Substitutions in a minibinder against 8-oxo-dGTP diphosphatase

The target is 8-oxo-dGTP diphosphatase from Pseudomonadota: MSEAFCGAKAALFYQDRLLVYLRDDKAGLPFAACWDFPGGGREGQESPFACLQRETREEFGILLQPAQIIWQRSYPSWHQPGRLSFFMVGQLNAKQAQAIRFGEEGQCWDWMSAADYLAQPAAVPYLQQRLQDYLQSPAAARASAVLGR

The starting binder has 64 residues: MKKKKLTKEERLKRFKKYYPYHKKELEEILAVAKANPEEYKKNRAMFKKMVLLVLKAFIKRVNE

Predicted complex (target, then binder):
């Protein structure tokens, strides 16, 4: 099942804003200078969530819990054709949002609304599509109803 | 802002330097499309954006 996956990425919301970071502008780096989501390549025998948890701790200094993931889907990998990547959506709490400590990879980080990410010319296009898949899902409708909309 | 305008010779040197990286990026996009024809058909606009992103980065590196 998950043995064929090679990485995990996540749209992580705090309230209505996504945690995003700007990739380094370096020749040879895939999607250089694009706005990216937390996550990265699989190490060892990690589950998709363990992969995301490790990457998010390394990149942003926060520790995700499994219950924070409200949606996930597998997709074709953009880095290893023929393999799968997982895309997850999660919800951060205020303590995590206030504790972010950006790591050494990337130029900077920011909060960006979903609408702004979808309109961002320098966003990673396949992540824009995956975010849109979530936003059109029943899980997104349920999350919006819980926030009182 | 960069103030120097590159010569034709300088742009050619940059073209040769960066071409292999961006060619590889385009080849990877094509490989995903070939391996996933239903995904490609459903998401042609996204694949076009991916290609344009690579080309814009290449043009920037050659000229700036």

All structures and binding outcomes here are computed predictions, untested by experiment.

The first trial, N43E, changes an asparagine in the binder's second helix that rests against target Q129. The predicted interaction loses strength against the starting sequence, which remains the parent sequence. The variant cannot be placed reliably on the target, so no contacts explain the loss, though a negative charge may be unwelcome here.

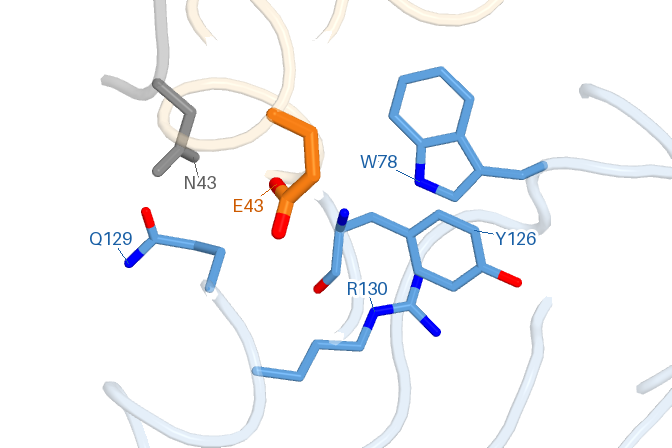
N43E laid onto the parent's pose, with the old side chain gray, the new one orange, and target W78, Y126, Q129 and R130 blue. In every panel, a dashed line is a polar contact in that particular model; some don't hold up in repeat predictions, and the text doesn't count them.

E28N replaces a glutamate in the first helix that has no lasting contact with the target. Predicted binding improves greatly, and E28N enters the parent sequence. The asparagine forms a hydrogen bond to the backbone of target W78. The gain may come from this bond, from removing a charge beside a largely nonpolar loop, or from both.

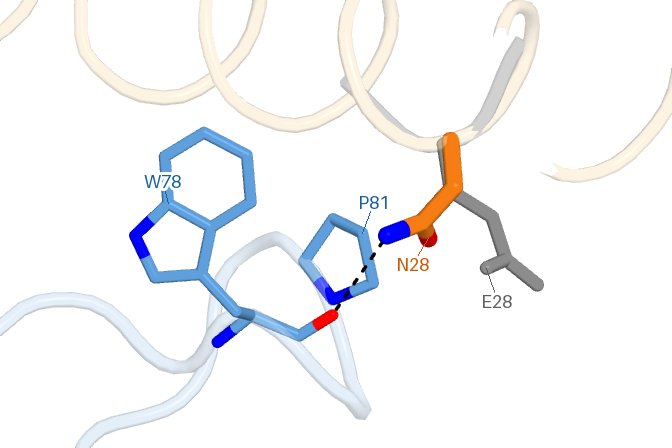
E28N with target W78 and P81.

V32I enlarges a first-helix valine that lies against target W78 and P81. With this substitution, the complex is expected to be less stable, and valine stays. Isoleucine touches the same residues, so the contacts alone give no reason. Its extra carbon may crowd a space that valine already fills.

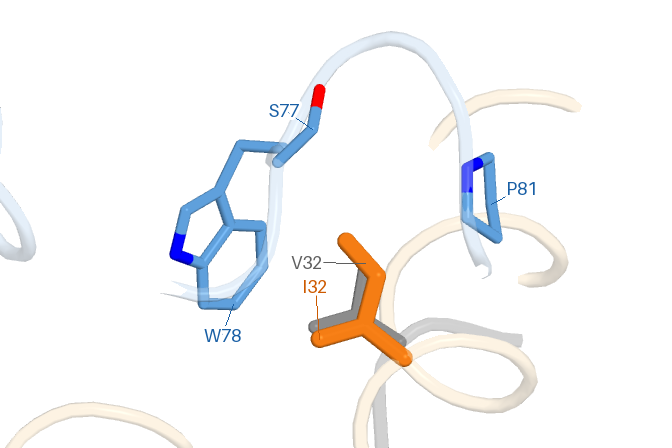
V32I with target S77, W78 and P81.

N28I puts a hydrocarbon side chain in place of the asparagine bonded to the backbone of target W78. Computed binding strength seems level with that of the parent sequence, which keeps N28. Isoleucine trades the hydrogen bond for packing against target P30 and W78. Binder E25 also gains contact with target P30 and a hydrogen bond to the F31 backbone, while binder M50 reaches target V124. Since two unlike neutral residues serve about equally at position 28, removing the glutamate may account for much of the earlier gain.

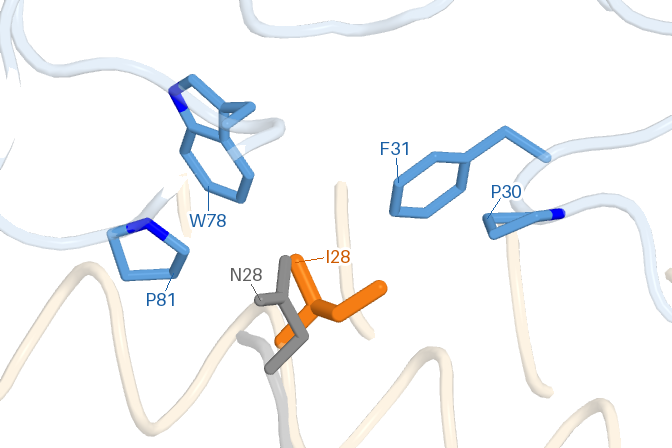
N28I with target P30, F31, W78 and P81.

Y21W alters a first-helix tyrosine that leans on target A27 and G28. The modelled interaction loses much strength, and tyrosine is retained. Tryptophan keeps only the G28 contact. Binder L53 gains contact with target F31, but binder N28 loses its hydrogen bond and binder E39 leaves target P76. The larger ring probably shifts the helix, disturbing contacts several turns away.

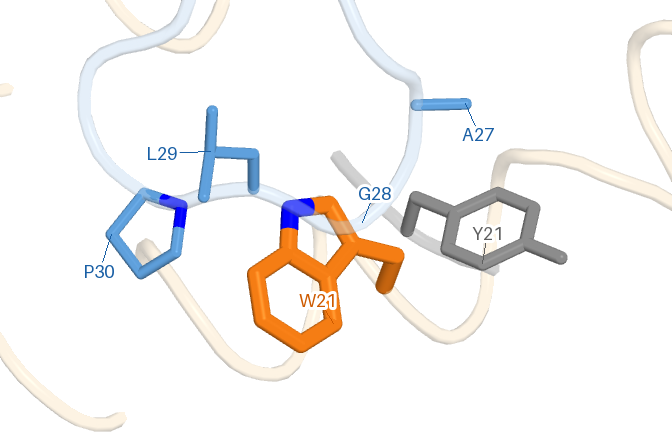
Y21W with target A27, G28, L29 and P30.

N43H returns to the asparagine beside target Q129. Predicted binding holds, and the parent sequence is unchanged. Histidine still touches Q129 and adds a hydrogen bond to it. A bond of this kind may bring little net benefit, because both partners could otherwise bond to water.

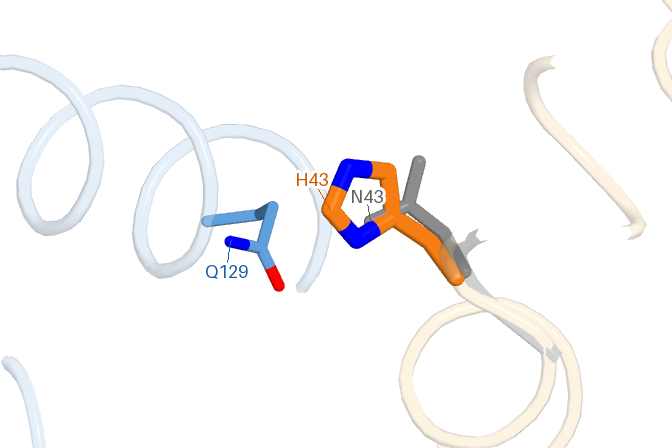
N43H with target Q129.

K49W replaces a second-helix lysine that lies along target P125. If the binder acquires it, the complex is predicted to be far less stable, so lysine remains. Tryptophan keeps the P125 contact, reaches target P121 and bonds to its backbone. However, binder M50 parts from target Y126, and binder L53 from target C34. The lost positive charge and the disturbed neighbors probably outweigh the new contacts.

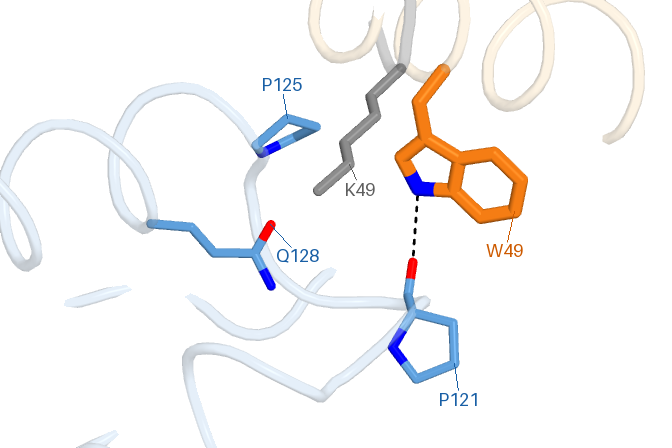
K49W with target P121, P125 and Q128.

Y18R+F47H changes an aromatic residue in each helix: Y18 touches target A27, and F47 touches target W78. Predicted binding strength seems lower than for the parent sequence, and neither substitution is kept. Arginine only grazes A27, while histidine stays against W78. Binder Y21 and N28 gain hydrogen bonds to the target backbone at G28 and H79, respectively, but binder Y21, V32 and E39 each lose packing. Greater polarity at nonpolar contacts is a plausible cause, though the cost cannot be assigned to either substitution.

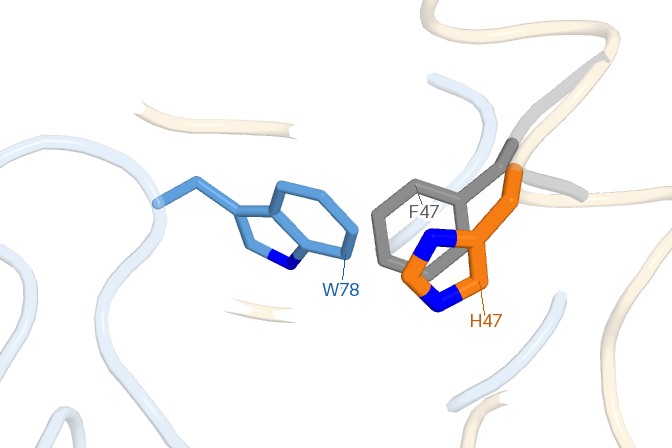
F47H with target W78.

N36H+M46L alters the binder's loop asparagine, which touches target P76, and a second-helix methionine set among target W78, P125 and Y126. The computed interaction keeps about the strength of the parent sequence, and the pair is not adopted. Histidine retains P76 and also meets target G82, bonding to its backbone. Leucine keeps the partners of methionine, as suits a hydrophobic residue of similar size. Binder L53 gains target F31, while binder N43 loses target Q129. Both substitutions may be neutral, or their effects may cancel.

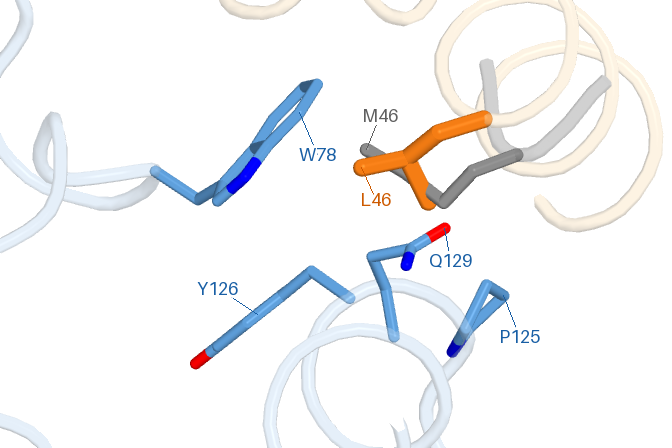
M46L with target W78, P125, Y126 and Q129.

M50A shortens a second-helix methionine that contacts target F31, W78, P125 and Y126. Binding is predicted to improve, and M50A joins E28N in the parent sequence. Alanine touches only F31 and W78, and binder V32 loses target P81, so the contacts do not explain the gain. A small side chain may let the helix settle against the target with less strain.

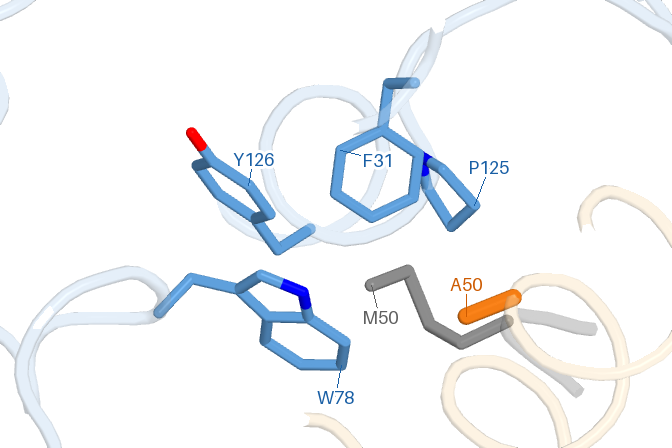
M50A with target F31, W78, P125 and Y126.

N43S+R61I changes the asparagine at target Q129 and an arginine near the binder's C terminus that forms a salt bridge with target D25 and touches A27. The resulting complex is expected to be much less stable, and the pair is dropped. Serine forms a hydrogen bond to Q129, but isoleucine finds no consistent partner. Binder E25 gains target P30, and binder Y21 loses target A27. The missing salt bridge is the likeliest cause, although the trial does not isolate it.

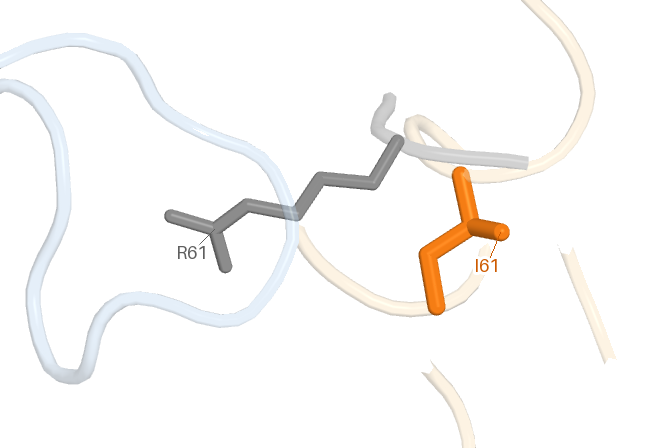
R61I, with the parent binder laid onto the new pose and no target residue near enough to draw.

N36I replaces the loop asparagine next to target P76. Modelled binding strength seems far lower than for the parent sequence, which keeps N36. Isoleucine still touches P76, leaving the loss unexplained by contacts. Unlike asparagine and histidine, it branches close to the backbone, which may hinder the turn between the helices.

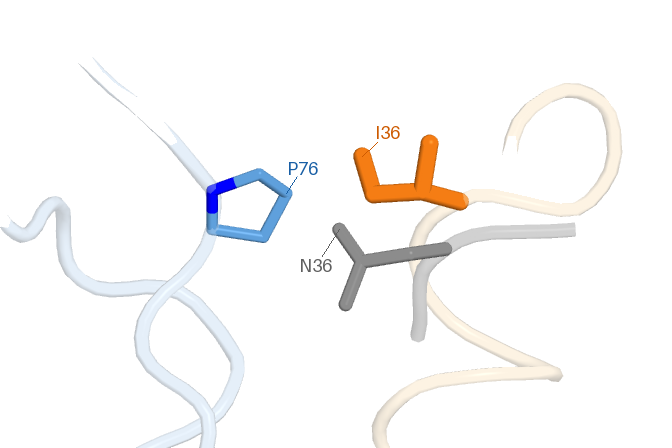
N36I with target P76.

V32P changes the valine that, in the current parent sequence, rests on target W78. The predicted interaction loses a great deal of strength, and valine stays. No dependable binding arrangement emerges. Proline lacks the amide hydrogen that a helix needs for its backbone bonds, so it probably distorts this part of the binder.

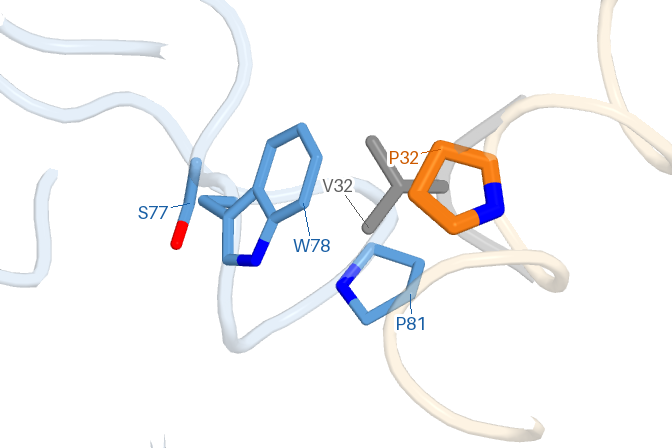
V32P with target S77, W78 and P81.

K49M replaces a lysine that now touches target P125 and forms hydrogen bonds to target Q128 and the Q120 backbone. Computed binding worsens sharply, and the substitution is discarded. The variant's position on the target is uncertain. Methionine has a similar shape to lysine but lacks its charged, hydrogen-bonding tip, which suggests that the tip matters.

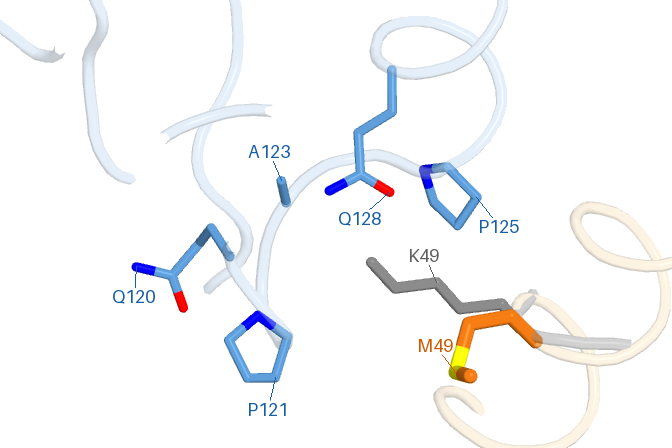
K49M laid onto the parent's pose, with target Q120, P121, P125 and Q128.

A35V+E39Y alters residues on either side of the binder's loop. A35 only brushes target P81 and G82, and E39 has no persistent contact. With both substitutions, the complex is predicted to be more stable, and both enter the parent sequence. Valine settles against target P81 and tyrosine against target P76. Binder V32 regains P81, while binder N43 loses target Q129. Proline rings pair well with aliphatic and aromatic side chains, so better coverage of them probably helps, though neither substitution can be credited alone.

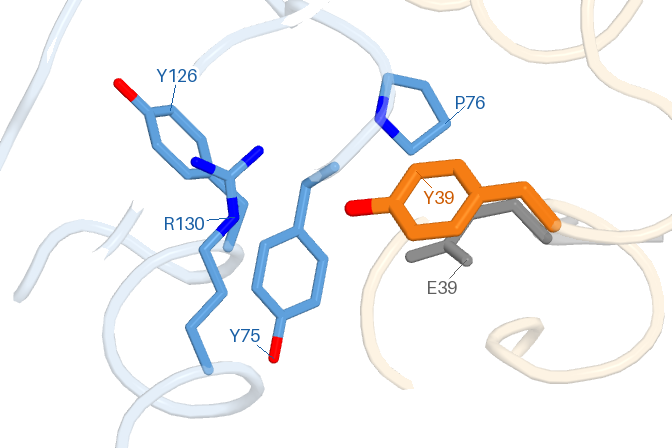
E39Y with target Y75, P76, Y126 and R130.

V32K+Y39F changes the valine against target W78 and P81 and the new tyrosine against target P76. Predicted binding strength seems much lower, and the parent sequence stands. Lysine keeps only W78, while phenylalanine stays on P76. Binder N28 loses its hydrogen bond, and binder A31 and N36 leave target P81 and P76, respectively. A long, charged side chain in a snug nonpolar site is the likelier problem, but loss of the tyrosine hydroxyl may contribute.

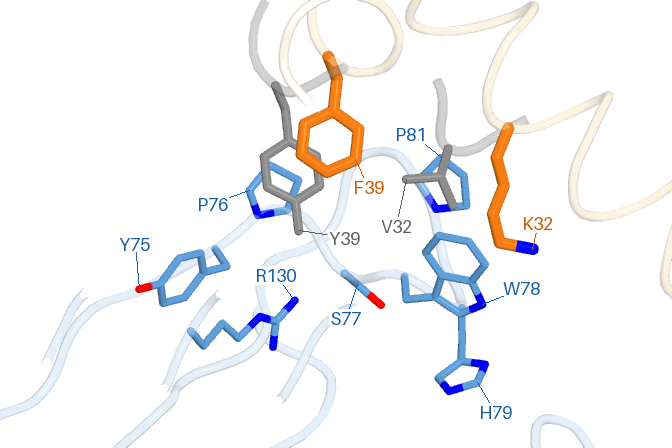
V32K+Y39F with target Y75, P76, W78, P81 and R130.

E25F replaces a first-helix glutamate that forms a hydrogen bond to the backbone of target F31. The modelled interaction is far weaker than that of the parent sequence, and glutamate is kept. The binder sits differently on the target, with phenylalanine against target C34 and P125. The ring cannot reproduce the hydrogen bond and may draw the binder toward another nonpolar patch.

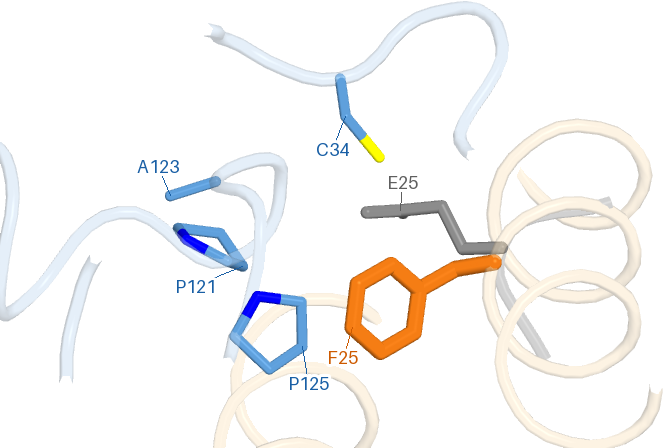
E25F with target C34, P121, A123 and P125, the parent binder laid onto the new pose.

A50K+R61F alters the alanine against target W78 and the arginine that pairs with target D25 and touches A27. Predicted binding worsens greatly, and neither substitution is carried forward. The variant has no well-defined placement. Lysine brings bulk and charge to a nonpolar site, and phenylalanine cannot form the salt bridge, so either or both could be responsible.

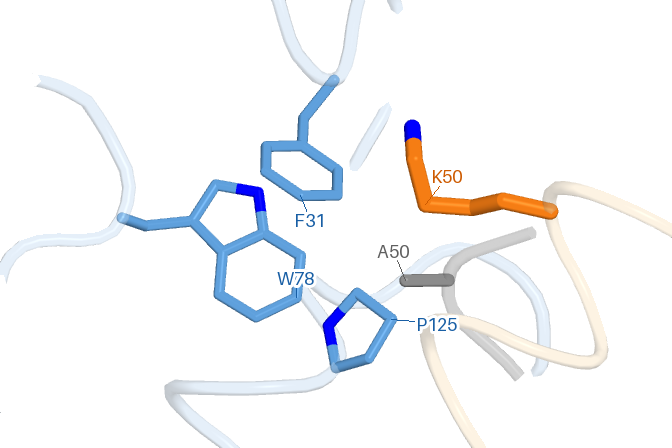
A50K laid onto the parent's pose, with target F31, W78 and P125.

K49E reverses the charge of the lysine that touches target P125 and bonds to target Q128. With this substitution, the complex is expected to be far less stable, and lysine stays. Again the binder cannot be positioned with confidence. Together with the tryptophan and methionine variants, this suggests that the site favors a positively charged hydrogen-bond donor.

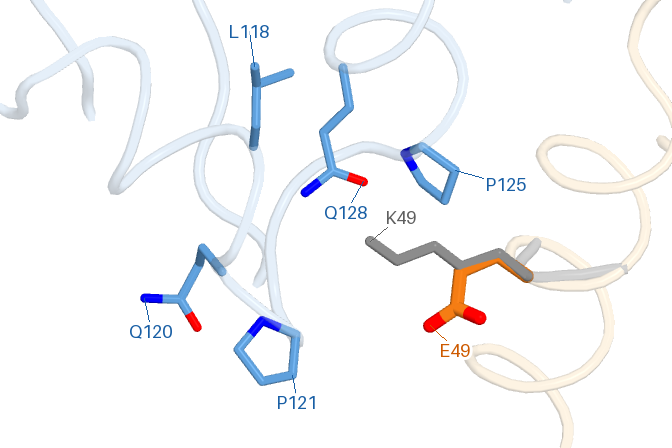
K49E laid onto the parent's pose, with target Q120, P121, P125 and Q128.

The best design of the series carries E28N+A35V+E39Y+M50A. Its predicted binding is far better than that of the starting binder, and its interface is modelled with confidence.

Its sequence is: MKKKKLTKEERLKRFKKYYPYHKKELENILAVAKVNPEYYKKNRAMFKKAVLLVLKAFIKRVNE

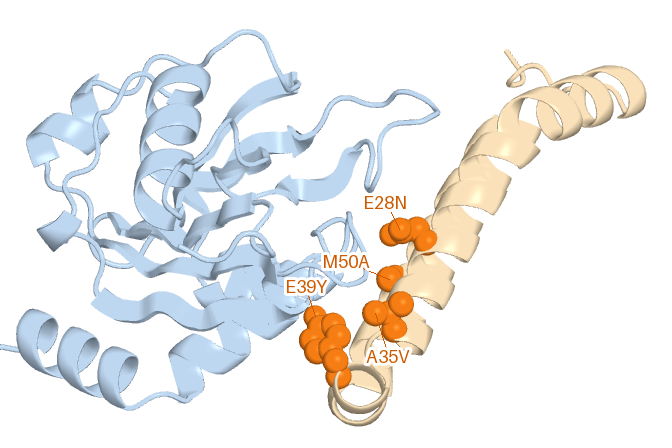
The final complex, with the target pale blue, the binder pale orange, and the side chains that differ from the start as orange spheres.

The predictions favor a binder that covers target P76, W78 and P81 with closely fitting, largely nonpolar side chains. Binder I29, V32, M46, F47 and A50 surround W78, binder A31, V32 and V35 meet P81, and binder N36 and Y39 meet P76. Size matters here: valine is preferred to isoleucine at position 32, and alanine to methionine at 50. Position 28 does better with a neutral residue, asparagine or isoleucine, than with glutamate. Binder M46 and L53 extend the nonpolar surface to target P125, while binder Y18 and Y21 cover the target loop around A27.

Around this core, the predictions favor keeping three charged binder residues: K49 near target P125 and Q128, E25 at the backbone of target F31, and R61 at target D25, the last judged only from paired substitutions. They disfavor tryptophan at position 21, proline at 32, isoleucine at 36, glutamate at 43 and, less certainly, lysine at 32 or 50. Extra contacts alone do not improve predicted binding, and they appear to help only when the neighboring packing and polar bonds largely survive.